# Side-chain replacements in a minibinder against a DUF2147 domain-containing protein

The site on this DUF2147 domain-containing protein posed a mixed chemical problem. Its strands and loops carried many carboxylates, which are costly to remove from water, alongside aromatic and aliphatic side chains. A helical minibinder of 65 residues had to accommodate both. All structures and binding effects described here came from computation, not measurement.

Target sequence: MGAQADITGLWQEYDDDTGKVDALIRISRKADNTYEGAIEKVVEQPGIPSETECSHCTGELHNHPMLGLRILWGMKRHDKLHYEDGEILDPDDGKIYHCSIRLSEDGKTLQVTGFINFSWIGQSEIWRRSE

Starting binder: DEALRRIEREFGYNRAARRLLRQLRRVRAAYEANGGDPELAEYIEDLEEIIRRLGERLRRRRAAQ

Here is the predicted structure of the unmutated complex.
């Protein structure tokens, strides 16, 4: 891989309560140099039922399967470690948030933060590179 | 809210329900600390309704099994 990592690749998203991987998210760079991400794999945990469709999503995405759902788009790279101006869909509530992402210096983790418009109410998660 | 407390008791094991209830608690705390921002109030109302609908859906799935 080149001399400088970006956020493309396969990333592990975790269940905050169990600490176990709950999904794999594939992030790719588009021709317009924005980044987007989709659920490539849903990892089920024994004894923990999960939603298999985005029941709260609207329009064409209503009841879309979690597998293949685009959840991140429009991310722009501002500098080596910082990505801004994107949007992230939370499939549990069907709401779309403004998104920022910070890539760690070693290229192996993301801090993914969703915000509402005029107040800082963020939900930050750590995703770890799988590939 | 009594309905939301029931959902937590009945479905607190469900990943989506757990995450949404946790987010609701965070936003309510921010709302109080922030002096009552109207955009946060609107977000809280929306999130409460989403959680209620999730609870209804989970009850239907349980009844259908």
């Amino acid at each position: 891989m080149g001399a400088q990592a970006d956020i493309t690749g396969l990333w592990q998203e975790y269940d905050d309560d169990t600490g176990k991987v709950d999904a794999l998210i594939r992030i790719s760079r588009k021709a317009d140099n924005t980044y987007e991400g989709a659920i490539e794999k849903v990892v089920e945990q024994p004894g923990i039922p999960s939603e298999t469709e985005c029941s709260h999503c609207t329009g064409e995405l209503h009841n879309h399967p979690m597998l293949g759902l685009r959840i991140l788009w429009g991310m722009k790279r501002h500098d080596k470690l910082h990505y801004e101006d994107g949007e992230i869909l939370d499939p549990d509530d069907g709401k779309i948030y403004h998104c920022s992402i910070r890539l760690s210096e070693d290229g192996k983790t993301l801090q993914v933060t969703g915000f509402i418009n005029f107040s800082w109410i963020g939900q930050s998660e750590i995703w770890r590179r799988s590939e | 809210d009594e309905a939301l407390r029931r959902i937590e008791r009945e479905f607190g094991y469900n990943r989506a329900a757990r995450r949404l209830l946790r987010q609701l608690r965070r936003v309510r705390a921010a709302y109080e600390a922030n002096g009552g921002d109207p955009e946060l109030a609107e977000y809280i109302e929306d999130l409460e309704e989403i959680i209620r609908r999730l609870g209804e859906r989970l009850r239907r799935r349980r009844a259908a099994q």

In the starting model, arginines on binder helix 2 faced the target's carboxylates, while helix 3 ran from target Phe118 past Tyr97 to Glu51. Every replacement was made in the binder, on the best design so far.

## Ala16 to Lys and Arg22 to Lys

On helix 2, Ala16 lay against target Asp92, and Arg22 formed salt bridges with target Asp16 and Asp17. Once both lysines were in the sequence, predicted affinity was lower than at the start. No reliable binding mode emerged. Crowding at position 16 or lysine's shorter reach at 22 could have been responsible.

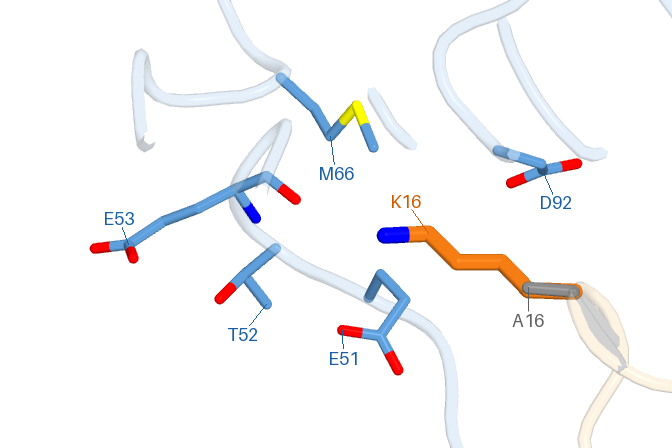
Ala16 to Lys is overlaid on the earlier pose near target Glu51 and Asp92, with the old side chain gray, the new one orange and target residues blue. Dashes in these pictures mark polar contacts in a single prediction; the text follows the consensus of the predictions, so the two can differ.

## Tyr43 to Ala

Tyr43, on helix 3, rested against target Lys95, Tyr97 and Ile116 and hydrogen-bonded to Tyr97. For the alanine variant, binding was expected to decrease relative to the starting design. The binder could not be placed with confidence, probably because a methyl group supplied neither the ring's surface nor its hydroxyl.

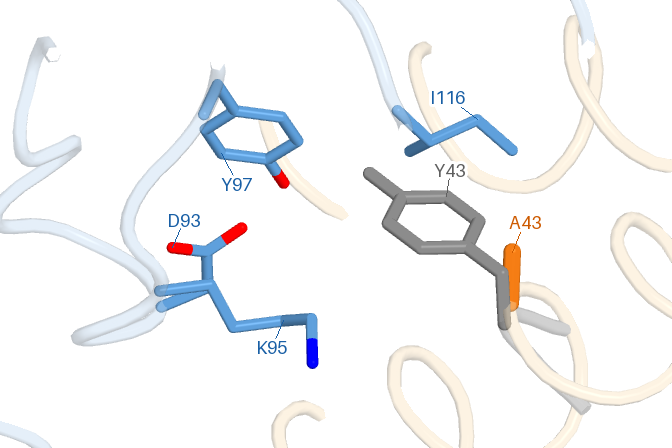
Tyr43 to Ala is overlaid on the earlier pose beside target Lys95, Tyr97 and Ile116.

## Tyr13 to Ala and Ala30 to Glu

Tyr13, in a loop, contacted target Pro49, and Ala30, on helix 2, contacted target Ile121. According to the structural model, the pair greatly increased binding, and both were carried forward. Ala13 only grazed target Ile48 and Pro49, while Glu30 kept the Ile121 contact. Binder Arg15 and Leu54 newly met target Ser50 and Glu51, respectively. Removing the ring may have let that target loop settle closer, although neither replacement was tested alone.

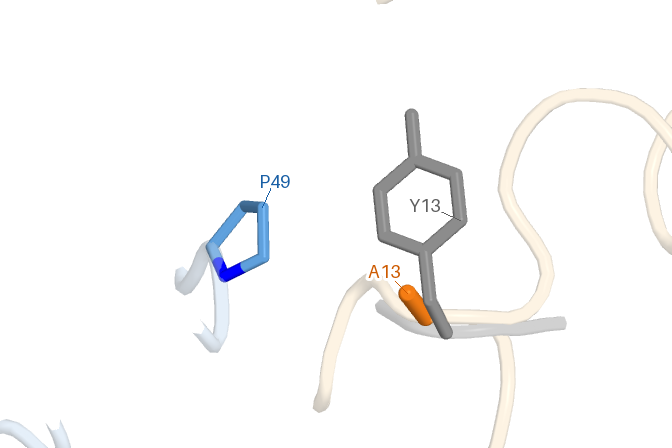
Tyr13 to Ala is shown beside target Pro49.

## Ala16 to Val and Ile50 to Thr

Ala16 touched target Asp92. Ile50, on helix 3, contacted target His56, Asp93 and Lys95, with a backbone hydrogen bond to His56. These replacements were expected to weaken the complex. Val16 still met Asp92, but Thr50 lost Lys95 and the hydrogen bond, and binder Arg15 lost its hold on target Pro49 and Ser50. Either bulk at 16 or polarity at 50 may have disturbed the fit.

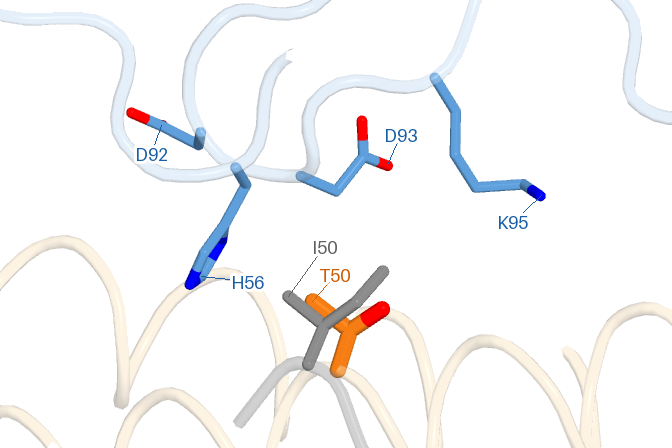
Ile50 to Thr is shown with target His56, Asp93 and Lys95.

## Ala29 to Phe and Ile50 to Ala

Ala29, on helix 2, had no steady target contact, whereas Ile50 sat among target His56, Asp93 and Lys95. With both replacements present, computed affinity was much lower. The bound arrangement was uncertain. Lost packing at position 50 was a plausible cause, but the phenylalanine could also have contributed.

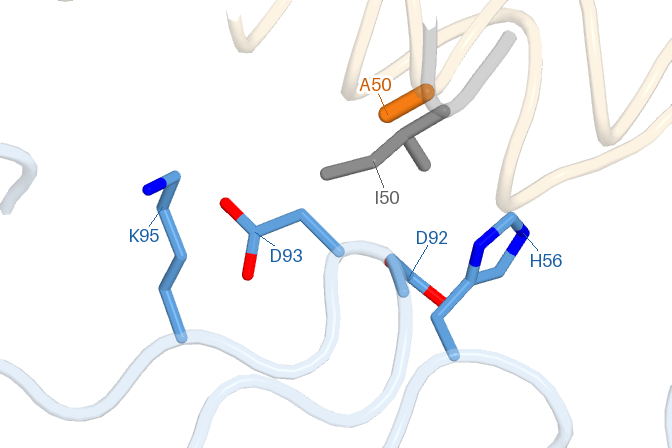
Ile50 to Ala is shown with target His56, Asp93 and Lys95.

## Arg15 to Met and Arg19 to Ala

On helix 2, Arg15 formed salt bridges with target Asp22 and Asp92, as did Arg19 with target Asp90, Asp92 and Glu125. This variant's binding was expected to fall far below that of the best design so far. No dependable complex was obtained, consistent with an acidic patch losing two positive partners at once.

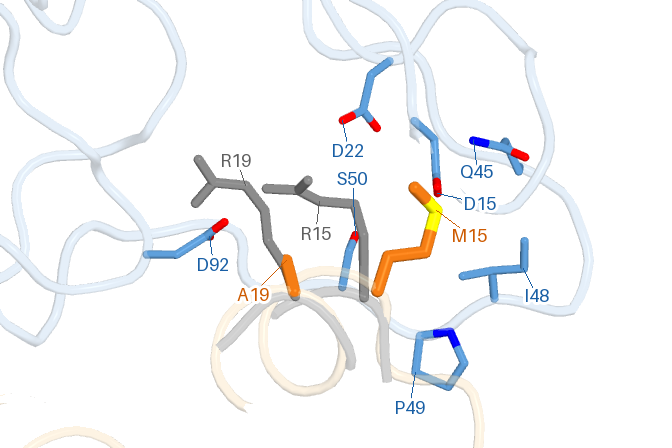
Arg15 to Met and Arg19 to Ala are overlaid on the earlier pose near target Asp22 and Asp92.

## Val27 to Phe

Val27, on helix 2, made only marginal contact with target Ile116. In the structural model, phenylalanine decreased binding. The ring reached target Tyr97, Ile116 and Trp120, but binder Arg15, Ala16 and Glu30 lost contacts with target Ser50, Asp92 and Ile121, respectively. The extra bulk apparently gained local packing by shifting the rest of the helix.

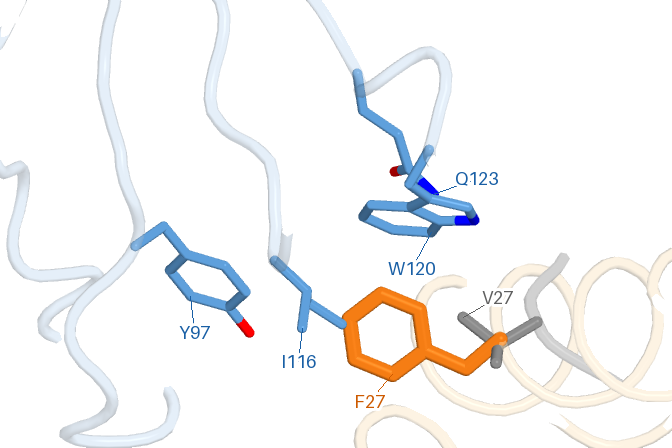
Val27 to Phe is shown among target Tyr97, Ile116 and Trp120.

## Ala16 to Arg

The small Ala16 side chain lay against target Asp92. Arginine here was expected to weaken the complex severely. The model gave no trustworthy placement. Although the charge complemented nearby carboxylates, there was probably too little room for so large a residue.

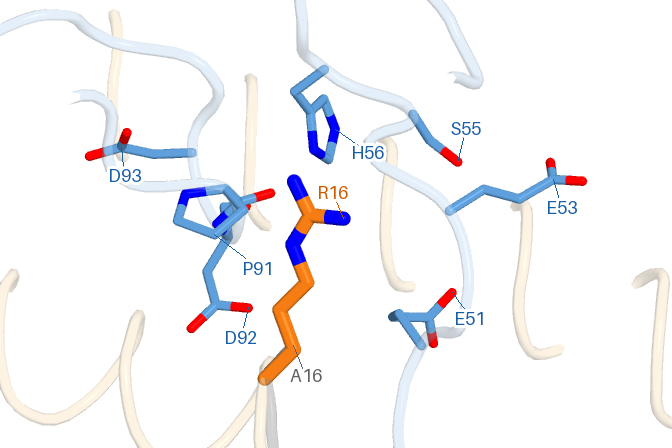
Ala16 to Arg is overlaid on the earlier pose near target Glu51, Asp92 and Asp93.

## Ala13 to Val and Arg15 to Asn

Ala13 brushed target Ile48 and Pro49, while Arg15 paired with target Asp22 and Asp92 and shared a backbone hydrogen bond with Pro49. Once both replacements were made, predicted affinity was much lower. The new contacts could not be assigned reliably. Short, neutral asparagine could not reproduce the salt bridges, a likely cause, though valine's share was unresolved.

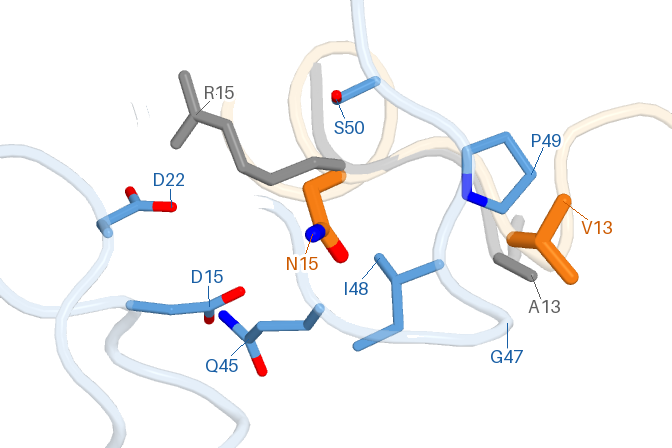
Arg15 to Asn and Ala13 to Val are overlaid on the earlier pose near target Asp22, Ile48 and Pro49.

## Glu39 to Ala and Tyr43 to Glu

On helix 3, Glu39 touched target Phe118, and Tyr43 lay across target Lys95, Tyr97 and Ile116. Binding of this variant was expected to drop sharply relative to the best design so far. No well-defined pose emerged. Loss of the ring may again have mattered, possibly compounded by a charge near Ile116 or the truncation at 39.

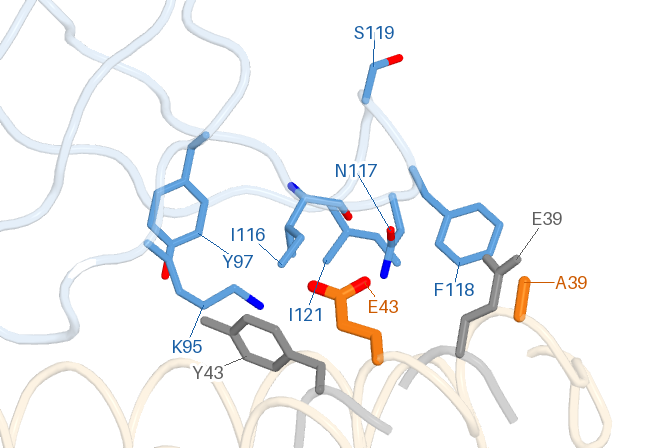
Tyr43 to Glu and Glu39 to Ala are shown with target Tyr97, Ile116 and Phe118.

## Asn14 to Arg

Asn14, in the loop before helix 2, hydrogen-bonded to target Glu51 and the backbone of target Pro49. According to the model, arginine greatly decreased binding. The binder's position became uncertain, suggesting that these bonds depended on a compact amide for which added positive charge could not compensate.

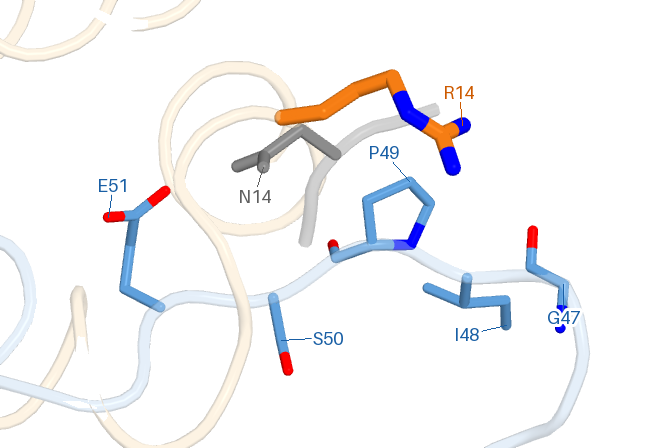
Asn14 to Arg is overlaid on the earlier pose beside target Pro49 and Glu51.

## Ile50 to Gln

Ile50 supplied a branched, nonpolar surface to target His56, Asp93 and Lys95. Glutamine was expected to weaken the complex substantially. No credible bound geometry was found. This single replacement suggested that the position suited a compact hydrophobe better than a flexible polar chain.

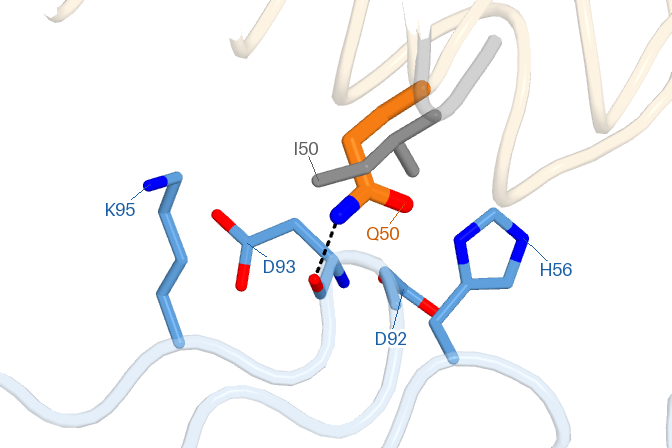
Ile50 to Gln is shown with target His56, Asp93 and Lys95.

## Arg53 to Ser

Arg53, on helix 3, scarcely reached target His56. Once serine was in the sequence, predicted affinity was higher, and the replacement was kept. Ser53 hydrogen-bonded to His56, probably because its short side chain held a hydroxyl at a suitable distance from the imidazole.

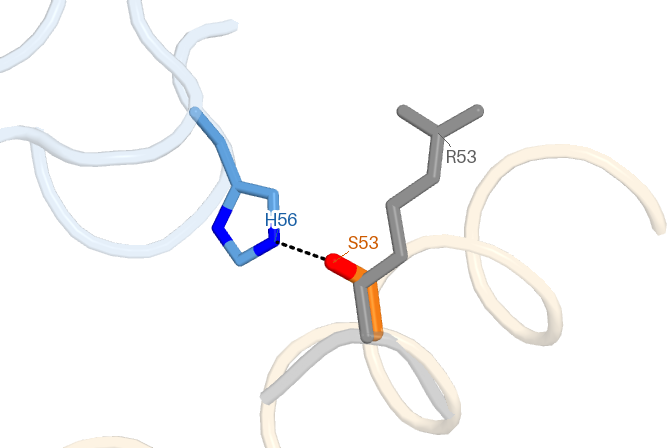
Arg53 to Ser is shown beside target His56.

## Gln23 to Lys and Ile50 to Val

Gln23, on helix 2, hydrogen-bonded to target Gln123, and Ile50 still contacted target His56, Asp93 and Lys95. Binding was expected to increase relative to the Ser53 design, and both replacements were carried forward. Lys23 kept the Gln123 bond, added one to target Tyr97 and formed salt bridges with target Asp90 and Asp93, while binder Arg19 gave up Asp90. Val50 retained His56 and Asp93 but not Lys95. The lysine network offered a plausible explanation, although the two effects were not separated.

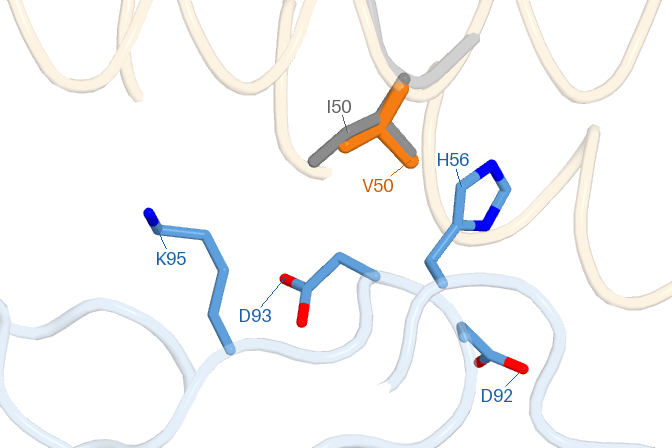
Ile50 to Val is shown with target His56, Asp93 and Lys95.

## Lys23 to Gln and Glu39 to Asp

Lys23 linked target Asp90, Asp93, Tyr97 and Gln123, and Glu39 now hydrogen-bonded to target Asn117. The two replacements were expected to weaken the complex. Gln23 only skimmed target Gln123, and Asp39 met target Phe118 instead of Asn117. Binder Arg19 regained Asp90, which apparently did not offset the losses at one or both positions.

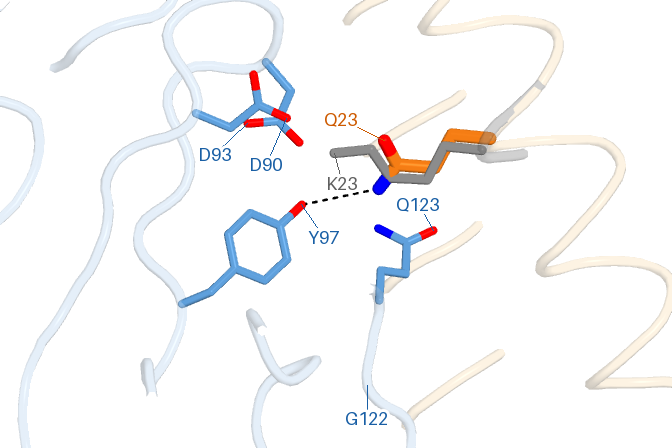
Lys23 to Gln is shown among target Asp90, Asp93, Tyr97 and Gln123.

## Arg19 to Lys and Tyr43 to Ile

Arg19 paired with target Glu13, Asp92 and Glu125, while Tyr43 contacted target Lys95, Tyr97 and Ile116. With both replacements in place, computed affinity was much lower. Lys19 lost Glu125, and Ile43 retained only Ile116. Preserving charge and hydrophobicity seemed insufficient without the broader guanidinium and phenol groups.

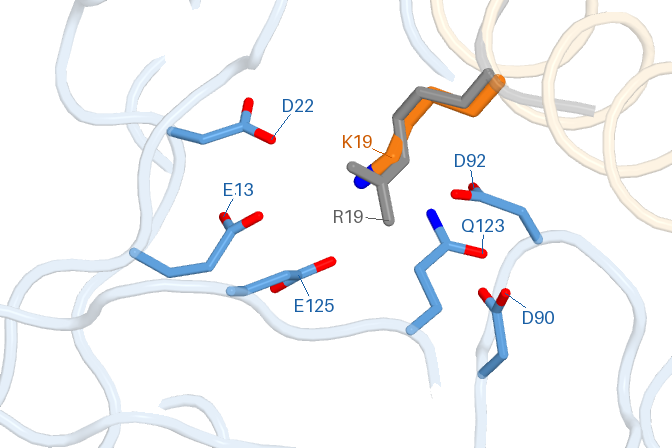
Arg19 to Lys is shown with target Glu13, Asp92 and Glu125.

## Ala16 to His

Ala16 now made only light contact with target Glu51 and Asp92. According to the structural model, histidine greatly decreased binding. It pressed against both residues and hydrogen-bonded to the Asp92 backbone, but binder Asn14 lost its bond to Glu51, and binder Arg15 lost those to target Glu13 and Pro49. The ring probably displaced its neighbours.

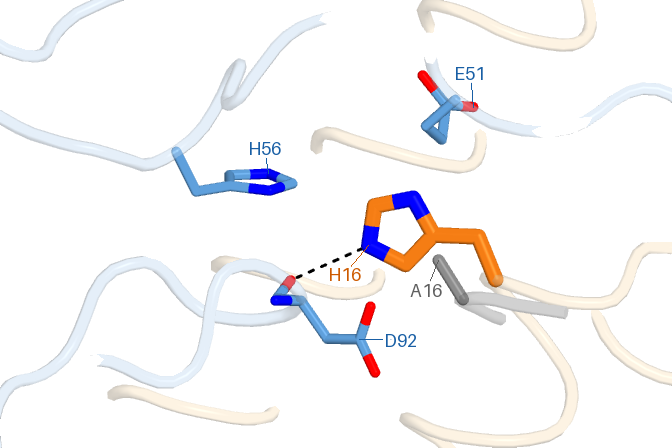
Ala16 to His is shown with target Glu51, His56 and Asp92.

## The final design and the preferences of the site

The best design overall combined Tyr13 to Ala, Gln23 to Lys, Ala30 to Glu, Ile50 to Val and Arg53 to Ser. Its interface was modelled with confidence, and its predicted binding was far stronger than that of the starting design.

Final binder: DEALRRIEREFGANRAARRLLRKLRRVRAEYEANGGDPELAEYIEDLEEVIRSLGERLRRRRAAQ

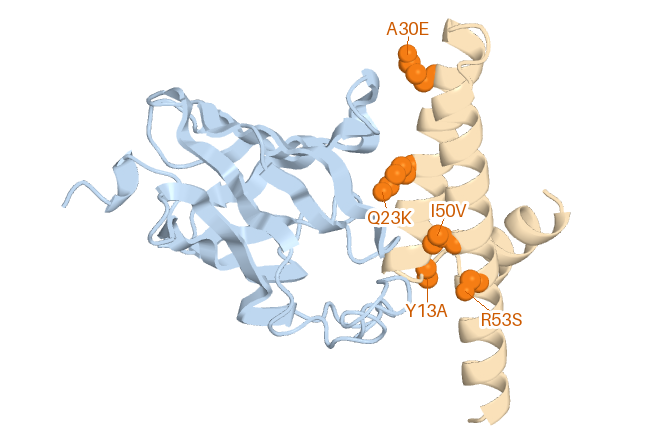
The final complex is shown with the target pale blue, the binder pale orange and side chains differing from the start as orange spheres.

On binder helix 2, the predictions favored precisely placed positive charges: Arg15 against target Glu13, Asp22 and Asp92, Arg19 against target Glu13, Asp92 and Glu125, and Lys23 against target Asp90 and Asp93. Support for each came from paired replacements. Nearby, they favored a short amide at binder position 14 and a small residue at 16.

On helix 3, they favored tyrosine at 43 against target Lys95, Tyr97 and Ile116, a branched hydrophobe at 50, and a small hydrogen-bonding residue at 53 facing target His56. They disfavored bulk at binder positions 16 and 27, loss of the ring at 43 and polar residues at 50. Even on this acidic surface, arginine at binder position 14 or 16 sharply lowered predicted binding, so positive charge appeared useful only where the side chain also fitted.